# A Loop Lysine and the Antibody Around It

One lysine gives this site its character. It sits on a loop of the target, a peptidyl-tRNA hydrolase from the Nosematidae, and it offers a binder two things at once: a long carbon chain to pack against and a positive charge to pair with. Enzymes of this kind release tRNAs that are still attached to unfinished peptides. The binder is an antibody Fv, made of a VH and a VL domain. Structures and outcomes alike are computed here, not measured, so every statement about binding is a forecast.

Target sequence: MKIVQYVFLRNDLKKFSKGALVAQACHSCVKAIEKFKNNVDTINYLKQIDDMHKVVLKIKQQDISDICEYFENNKIDYVTWVEQPENMITALSTRPYTEDTLHEHIEFIKKYKLF

Starting design: VH: QVQLTESGPGLVAPSQSLSITCTVSGFPLSKYFFHWVRQPPGKGLEWLVVIGRDGDADYNSALKSRLSISKDNSKSQVFLKMNSLQTDDTAMYYCARGLFMDYWGQGTTLTVSS VL: DIELTQSPATLSVTPGDSVSLSCRASQSVDIDLHWYQQKSHESPRLLIKYASELMSGIPSRFSGSGSGTDFTLSINSVETEDFGMYFCQQSGSDTDTFGGGTKLEIK

Predicted structure:
Amino acid sequence: MKIVQYVFLRNDLKKFSKGALVAQACHSCVKAIEKFKNNVDTINYLKQIDDMHKVVLKIKQQDISDICEYFENNKIDYVTWVEQPENMITALSTRPYTEDTLHEHIEFIKKYKLF
Amino acid sequence: QVQLTESGPGLVAPSQSLSITCTVSGFPLSKYFFHWVRQPPGKGLEWLVVIGRDGDADYNSALKSRLSISKDNSKSQVFLKMNSLQTDDTAMYYCARGLFMDYWGQGTTLTVSS
Amino acid sequence: DIELTQSPATLSVTPGDSVSLSCRASQSVDIDLHWYQQKSHESPRLLIKYASELMSGIPSRFSGSGSGTDFTLSINSVETEDFGMYFCQQSGSDTDTFGGGTKLEIK
């Protein structure tokens, strides 16, 4: 069963360099793995570390509240990355999930384009 | 305590070059975006330039050929250089900290006059 | 460059009045529109970022709304400390710009 981590990365940070922006995605991914390290999907994802899969999606500042609200309402495990010193969310990441587990949420996720 | 202090030459002749320094204290310069903004007497604000944490810069498109920004993290200083000064470059010059300019210096006045 | 047009240029009010200040962009800036206050002989102060997000320490009588090209800063029950200049600023493109400002003055 394929296990995927979804990453929602801001594409409206015009002043961020490419490297700074990529680091935001990396921060959120590592935070999600650590927070949910005891979840069976996270454990299995890391056992298959050479085959790990991520999907990175474009978001804007105004999308963040909608995504957080949807994930809270549907009990989807995720984290936000709050970048300092700006104190703003720059990325969100789910924990790793089997594709079957998120099947009914795919239409919501597909509202956001691939990065 | 966060402090930003602009310093510059005060009075400069037309066609000369400007060099203004923003000296900061109370926080590490390397972690913040910095802007320069000017305000001609009795007029509105004009954004000039931003420098990012990595040293990348974006410039006001109309002034880009005359502006440069740099910084020295070890000295906690941000520098603005402007060439080919004209009388309409007379203004108060501010440095401002952060992506959203949440802290401003008190400004330094530049007068361009023969 | 994206032009920001603020109106009115001057707004004369009595303390306790409620007011609205307009900022219109020449093209869409989504929500990348921010509001600043500048009192006489002072540096600008950030009030609102992202059209409607009130900065910490700013009184709740200030609010912002809008998206795209039309934005409003509202002050419910103006206080004497609120008189001064108000500027909008956009960051929706590579080049930031400020509006021309609205002067809020006592009637």

Residues are numbered sequentially along each chain shown. The central lysine is target Lys15. In the starting model, VH Phe33, Val50 and Leu99 pack against it, while VL Asp96 forms a salt bridge with it. Nearby, VH Tyr32 covers target Pro85, VH Arg53 pairs with target Glu83 and Glu86, and VL Asp30 pairs with target Lys60. Each mutant below is compared with the parent sequence, meaning the best design up to that point.

## Pro85, Ser17 and the glutamine pair

What happens with the swap VH Tyr32 to Arg, in CDR-H1?

Result: this mutant is predicted to bind far more weakly, and the parent sequence stays. Tyr32 packs against target Pro85 in the parent. With Arg32 the model no longer settles on a dependable arrangement, so no new contact can be read. A likely reason is that a charged, flexible side chain is a poor replacement for an aromatic ring beside a proline.

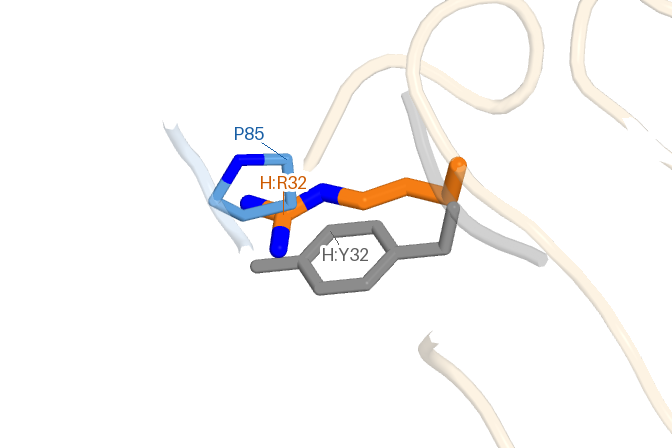
VH Tyr32 to Arg beside target Pro85, with the old side chain in gray, the new one in orange and the target residue in blue. The close-ups each come from a single predicted structure, whose polar contacts are dashed; the description keeps to bonds found in a majority of the models.

What does the swap VH Asp56 to Glu do in CDR-H2?

Result: the swap is predicted to be neutral, and it is not carried forward. Asp56 only grazes target Ser17, and Glu56 has no lasting contact with the target at all. The acid is kept and merely lengthened, so little of substance probably changes.

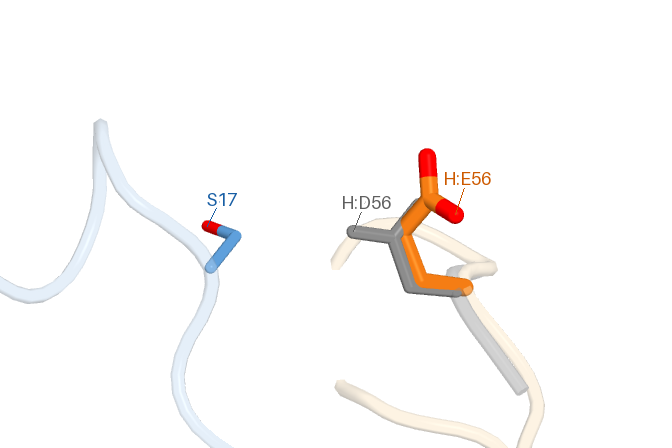
VH Asp56 to Glu, drawn with target Ser17.

How does VL Ile31 to Leu, in CDR-L1, compare?

Result: computed binding stays about level, and the parent sequence is retained. Ile31 packs on target Gln61 and Gln62, whereas Leu31 keeps only Gln62. Elsewhere, the VL Lys49 side chain gains a hydrogen bond to the backbone of target Glu86, and the VL Ser93 backbone gains one to target Lys15. Leucine and isoleucine are similar in size and greasiness, which may be why the difference is so small.

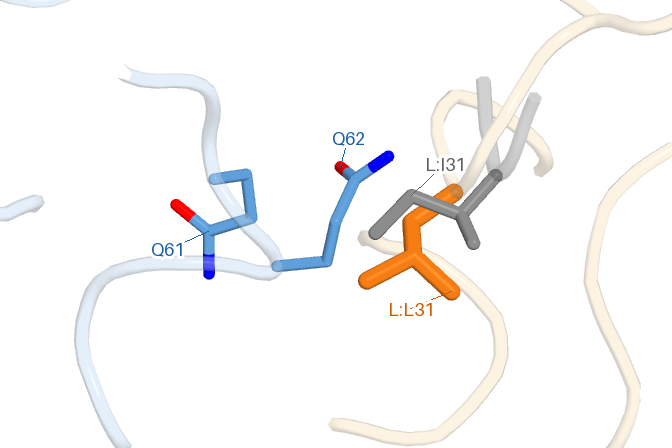
VL Ile31 to Leu, drawn with target Gln61 and Gln62.

And VH Tyr32 to Leu, at the CDR-H1 position seen earlier?

Result: predicted binding is weaker, though the drop is smaller than with Arg32, and the parent sequence stands. Leu32 still packs on target Pro85, and VH Phe27 joins it there. Contact with the proline is therefore not enough to preserve the forecast. Leucine is greasy but not aromatic, and the loss of the ring is a plausible cause.

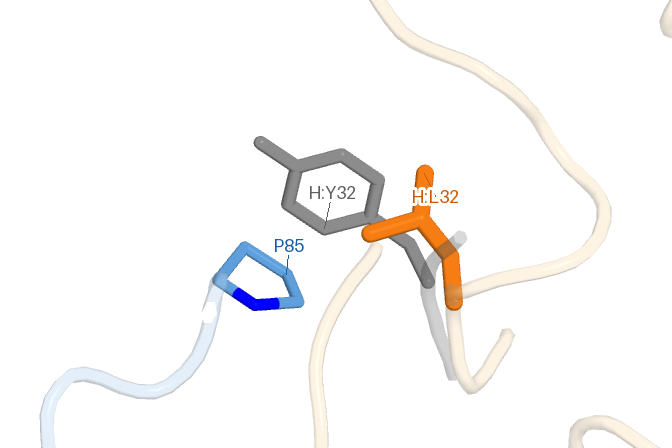
VH Tyr32 to Leu, drawn with target Pro85.

What if VH Asp56 becomes Gly, removing the side chain altogether?

Result: no real change is expected, and the swap is set aside. The slight touch on target Ser17 disappears and nothing steady replaces it. The aspartate was probably contributing little, which also fits the level outcome with Glu56.

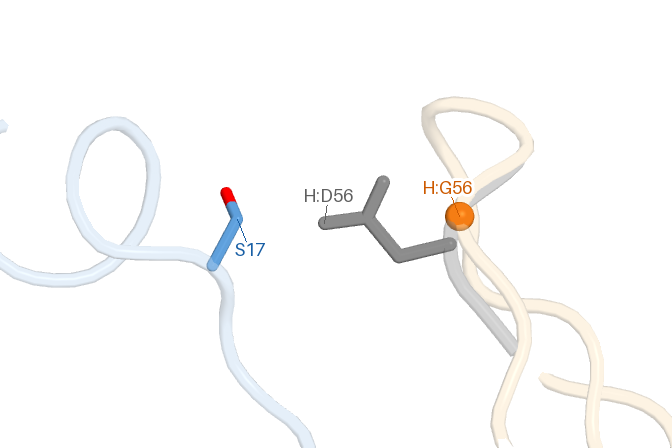
VH Asp56 to Gly, drawn with target Ser17.

## VH Phe33 and Arg53, and a return to VL CDR1

What does VH Phe33 to Val do, in CDR-H1?

Result: the swap is predicted to be strongly deleterious, and the parent sequence is kept. Phe33 packs on target Lys15 and Phe16. The valine version yields no trustworthy placement of the antibody. Valine is greasy too, but it is much smaller and has no ring, so it probably cannot cover the same surface.

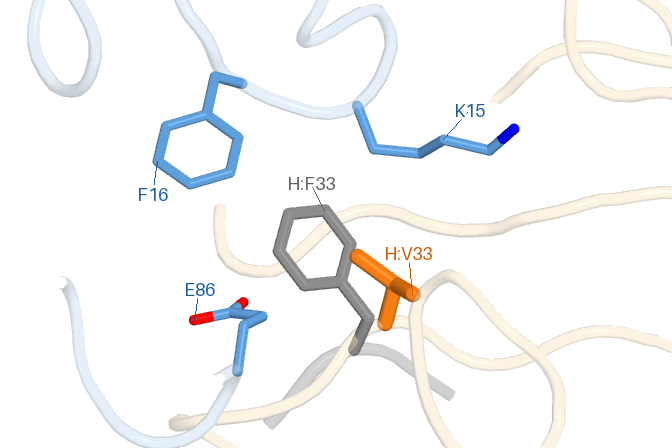
VH Phe33 to Val, drawn with target Lys15, Phe16 and Glu86.

How does VH Arg53 to Val, in CDR-H2, fare?

Result: it is expected to hurt binding badly, and it goes no further. Arg53 forms salt bridges with target Glu83 and Glu86. Once it is valine, the model cannot place the partners with any confidence. A nonpolar side chain is likely a poor match for a spot facing two acids.

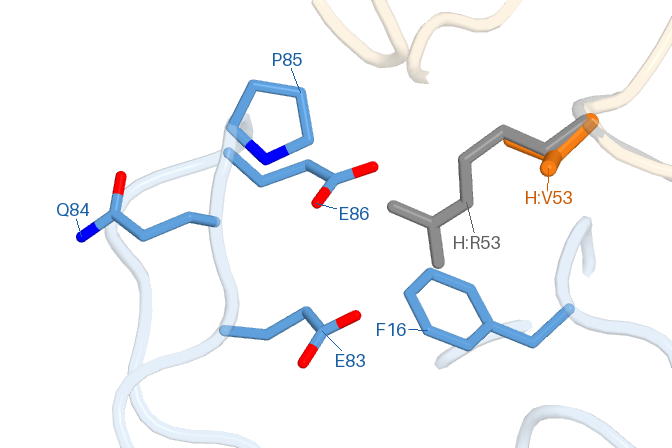
VH Arg53 to Val, drawn with target Phe16, Glu83, Gln84, Pro85 and Glu86.

What about VL Ile31 to Gln, a polar choice in CDR-L1?

Result: the mutant is predicted to be on a par with the parent sequence, which remains in place. Gln31 packs on target Gln62 but not Gln61. The VL Lys49 side chain gains hydrogen bonds to the backbones of target Glu86 and Asn87, while the VL Asp94 backbone loses its bond to target Lys15. These gains and losses may roughly cancel.

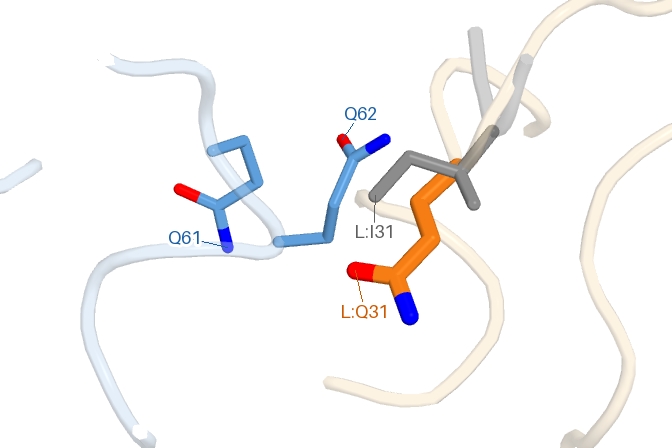
VL Ile31 to Gln, drawn with target Gln61 and Gln62.

## VH CDR2 and the VL loops

What does VH Asp58 to Phe do, in CDR-H2?

Result: predicted binding is stronger, and this mutant becomes the new parent sequence. Asp58 barely meets target Lys15, despite its opposite charge. Phe58 packs on that lysine, and the VL Ser93 backbone gains a hydrogen bond to it, although VH Leu99 lets go of it. The aromatic ring probably makes better use of the lysine's carbon chain than the short acid does.

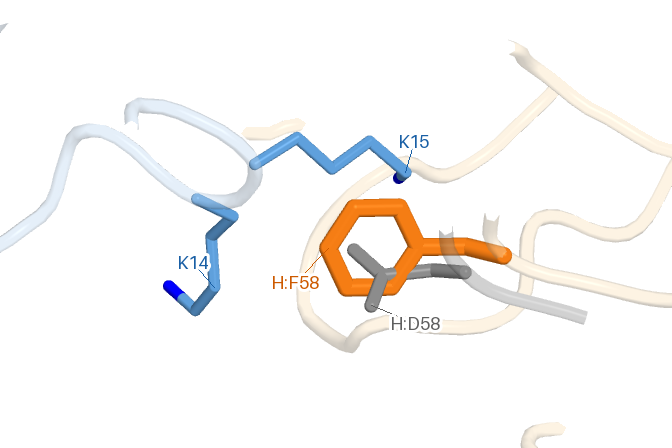
VH Asp58 to Phe, drawn with target Lys14 and Lys15.

What if three swaps arrive together: VH Asp54 to Tyr in CDR-H2, VL Tyr50 to Arg in CDR-L2 and VL Asp96 to Asn in CDR-L3?

Result: computed binding goes down, and the parent sequence, now with VH Phe58, is retained. VH Tyr54 trades a hydrogen bond with target Ser17 for packing on target Ala20. VL Arg50 bonds to target Gln61 but lies near target Arg10, to which Tyr50 had been hydrogen-bonded. VL Asn96 keeps a hydrogen bond to target Lys15 without the salt bridge. Poorer charge pairing may be part of the problem, but the three swaps cannot be separated.

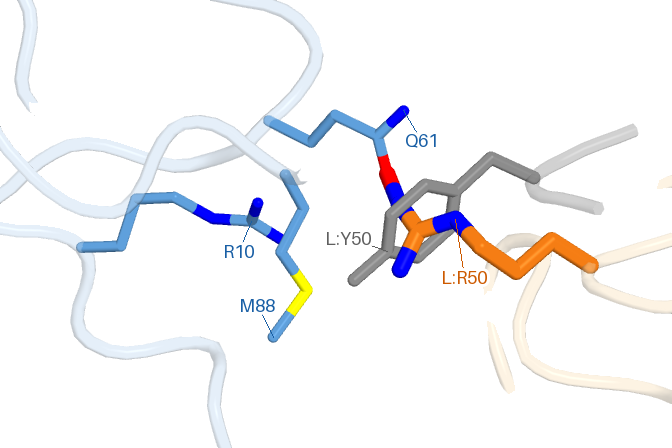
VL Tyr50 to Arg, one of the three swaps, drawn with target Arg10, Gln61 and Met88.

What does VL Ser91 to Gly do, in CDR-L3?

Result: this mutant is predicted to bind more tightly, and Gly91 joins the parent sequence. Neither residue does much at the interface: Ser91 brushes target Lys14 and Gly91 brushes Lys15. The one listed gain is VL Asp30 packing on target Gln62. These contacts do not really explain the improvement.

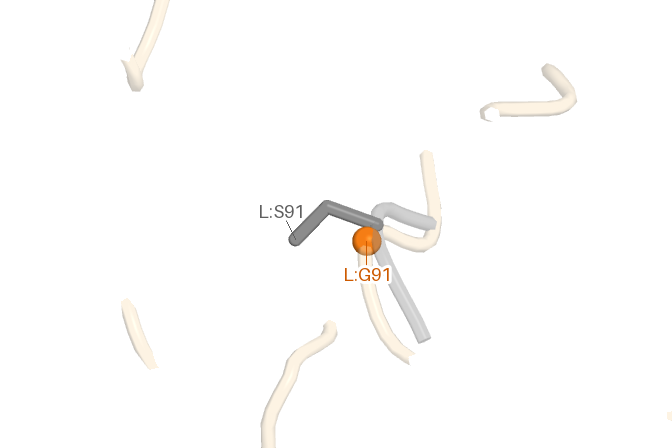
VL Ser91 to Gly, with no target residue close enough to be drawn.

How do VL Asp30 to Val, Gly91 to Tyr and Ser93 to Asp behave as a set, spanning CDR-L1 and CDR-L3?

Result: the set is predicted to be severely deleterious, and none of it is kept. Val30 cannot form the salt bridge that Asp30 makes with target Lys60. Tyr91 packs on target Lys14 and bonds to it through its backbone, but Asp93 loses the backbone hydrogen bond that Ser93 makes to Lys15. VH Leu99 also loses its packing on target Met88. Losing a charge pair probably matters, yet no single swap can be blamed.

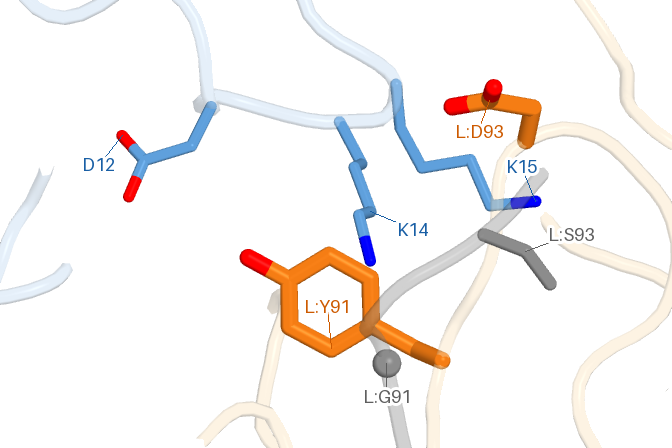
VL Gly91 to Tyr and Ser93 to Asp, drawn with target Asp12, Lys14 and Lys15.

## VH CDR3 and its neighbors

What comes of VH Arg53 to Asn and Asp56 to Tyr in CDR-H2, combined with Leu99 to Tyr in CDR-H3?

Result: the trio is predicted to be beneficial, and all three swaps enter the parent sequence. Asn53 gives up the salt bridges to target Glu83 and Glu86 and finds no steady partner. Tyr56 packs on target Ser17. Leu99 packs on target Lys15, Glu86 and Met88; Tyr99 keeps those and adds Leu13 and Phe16, while its side chain hydrogen-bonds to the backbones of Lys14 and Lys15. The added aromatic contact plausibly outweighs the lost charge pairs, but the gain belongs to the trio as tested.

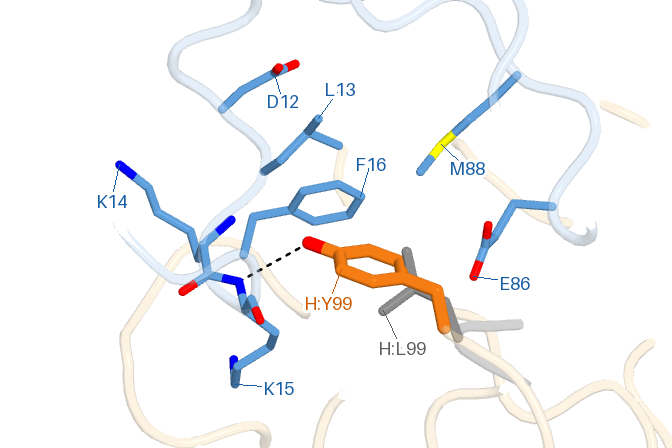
VH Leu99 to Tyr, one of the three swaps, drawn with target Asp12, Leu13, Lys14, Lys15, Phe16, Glu86 and Met88.

What if VH Tyr99 is cut back to Ala?

Result: a large loss of binding is predicted, and Tyr99 stays. The model finds no convincing pose for this mutant, so the tyrosine's packing and hydrogen bonds have no visible substitute. Alanine has neither a ring nor a polar group in its side chain, which likely leaves the middle of the interface poorly filled.

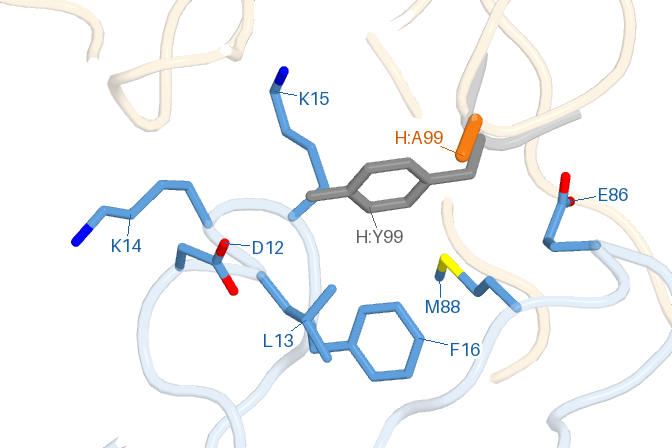
VH Tyr99 to Ala, drawn with target Asp12, Leu13, Lys14, Lys15, Phe16, Glu86 and Met88.

What does VH Phe58 to Asp do, in CDR-H2, now that its neighbors have changed?

Result: the swap is expected to hurt, and Phe58 is retained. Phe58 packs on target Lys15 and Phe16, whereas Asp58 only skims Lys14 and Lys15. Two hydrogen bonds involving Lys15 also go, one from the VH Tyr99 side chain and one from the VL Ser93 backbone. As before, a broad ring seems to suit this spot better than a small acid.

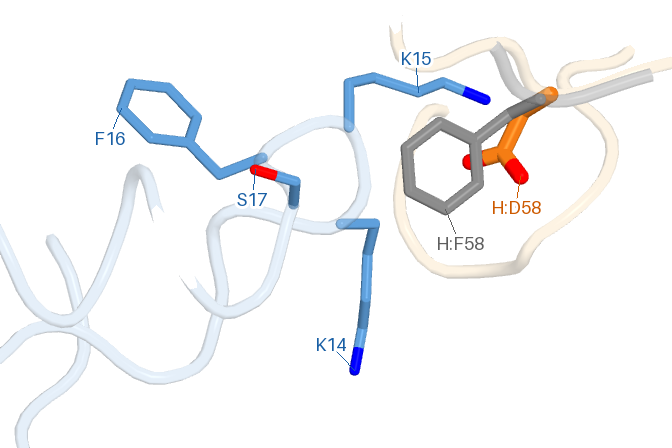
VH Phe58 to Asp, drawn with target Lys14, Lys15, Phe16 and Ser17.

How does a cross-chain trio fare: VH Val50 to Glu in CDR-H2, VL Tyr50 to Thr in CDR-L2 and VL Gly91 to Gln in CDR-L3?

Result: predicted binding is much weaker, and the parent sequence is unchanged. VH Glu50 still packs on target Lys15, but VH Phe33 no longer does, and the backbones of VL Ser93 and Asp94 lose their hydrogen bonds to it. VL Thr50 keeps target Gln61 and loses the bond to Arg10. Placing an acid near the lysine does not rescue the set, perhaps because so much other contact is lost; which swap does the damage is unknown.

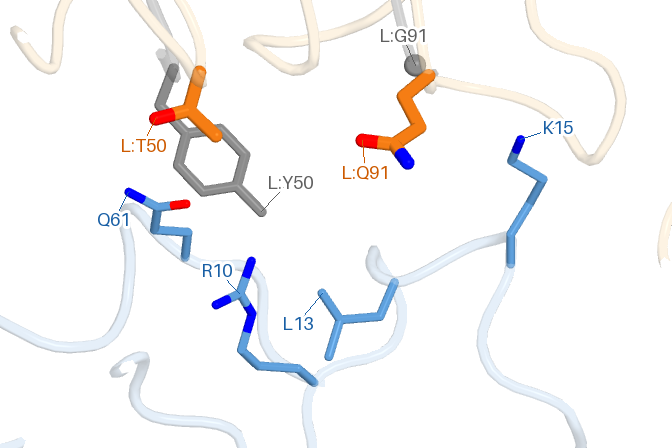
VL Tyr50 to Thr and Gly91 to Gln, drawn with target Arg10, Leu13, Lys15 and Gln61.

What about VH Tyr99 to Lys, a long side chain in CDR-H3?

Result: this mutant is predicted to bind far more weakly, and it is dropped. As with Ala99, no believable arrangement emerges. Lysine has length but no ring, and its positive charge is probably unwelcome near target Lys14 and Lys15.

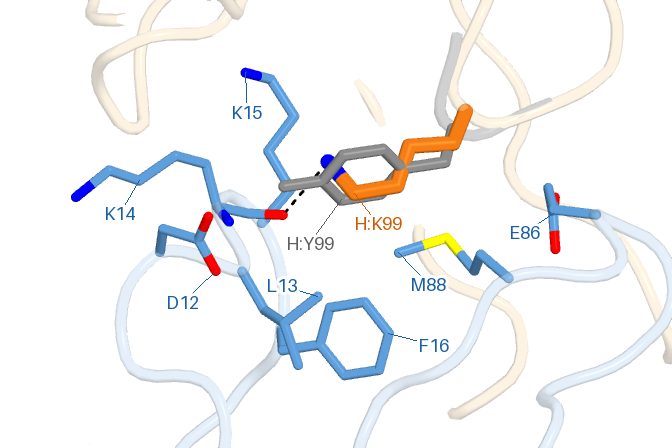
VH Tyr99 to Lys, drawn with target Asp12, Leu13, Lys14, Lys15, Phe16, Glu86 and Met88.

And VH Tyr32 to Leu, VH Tyr99 to Asp and VL Ile31 to Pro, all at once?

Result: the combination is predicted to be highly deleterious, and the parent sequence survives intact. The model offers no secure pose, so the packing on target Pro85, on the lysine loop and on the glutamine pair cannot be traced. Two aromatic rings are lost together, a likely contributor, though the share owed to each swap, proline included, remains open.

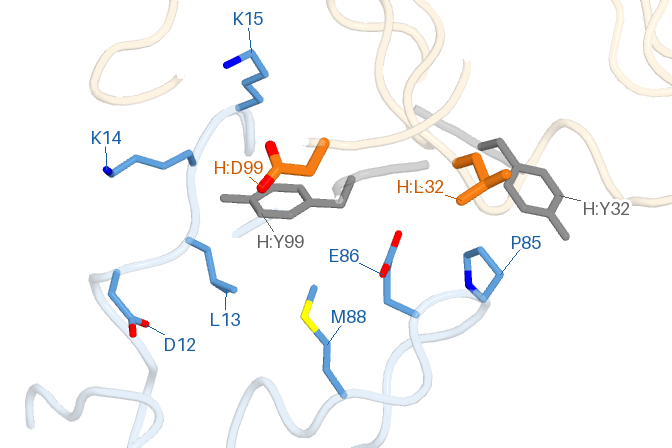
VH Tyr99 to Asp and Tyr32 to Leu, drawn with target Asp12, Leu13, Lys14, Lys15, Pro85, Glu86 and Met88.

The best design overall is therefore the parent sequence carrying VH Asn53, Tyr56, Phe58 and Tyr99 with VL Gly91. It is predicted to bind far more tightly than the starting design, and its modelled interface is a confident one.

Final design: VH: QVQLTESGPGLVAPSQSLSITCTVSGFPLSKYFFHWVRQPPGKGLEWLVVIGNDGYAFYNSALKSRLSISKDNSKSQVFLKMNSLQTDDTAMYYCARGYFMDYWGQGTTLTVSS VL: DIELTQSPATLSVTPGDSVSLSCRASQSVDIDLHWYQQKSHESPRLLIKYASELMSGIPSRFSGSGSGTDFTLSINSVETEDFGMYFCQQGGSDTDTFGGGTKLEIK

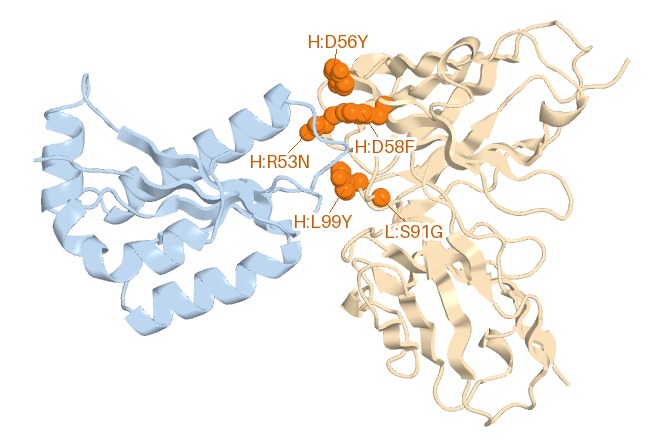
The whole final complex, with the target in pale blue, the binder in pale orange and the side chains that differ from the start as orange spheres.

## What this target wants from a binder

The predictions favor aromatic side chains from VH around target Lys15. Position 99 appears to want tyrosine, which combines a ring with hydrogen bonds to the loop's backbone; alanine and lysine each fail there alone, and aspartate fails in company. Position 58 favors phenylalanine over aspartate in both backgrounds tested. Position 33 favors phenylalanine over valine, and position 32 favors tyrosine over leucine or arginine beside target Pro85.

Charge seems to work best in support. VL Asp96 pairs with target Lys15 and VL Asp30 with target Lys60, so keeping both acids is sensible, although they were replaced only in mixed sets. The same caution applies to keeping VL Tyr50 near target Arg10.

Some positions are more forgiving. VL position 31 accepts isoleucine, leucine or glutamine, and VH position 56 tolerates an acid or glycine, with tyrosine appearing in a favorable trio. At VH position 53, valine alone is best avoided, while asparagine is acceptable alongside Tyr56 and Tyr99. VL position 91 favors glycine over serine, for reasons the contacts leave unclear.

Above all, the predictions advise against giving up aromatic cover over the lysine loop for a small or charged side chain.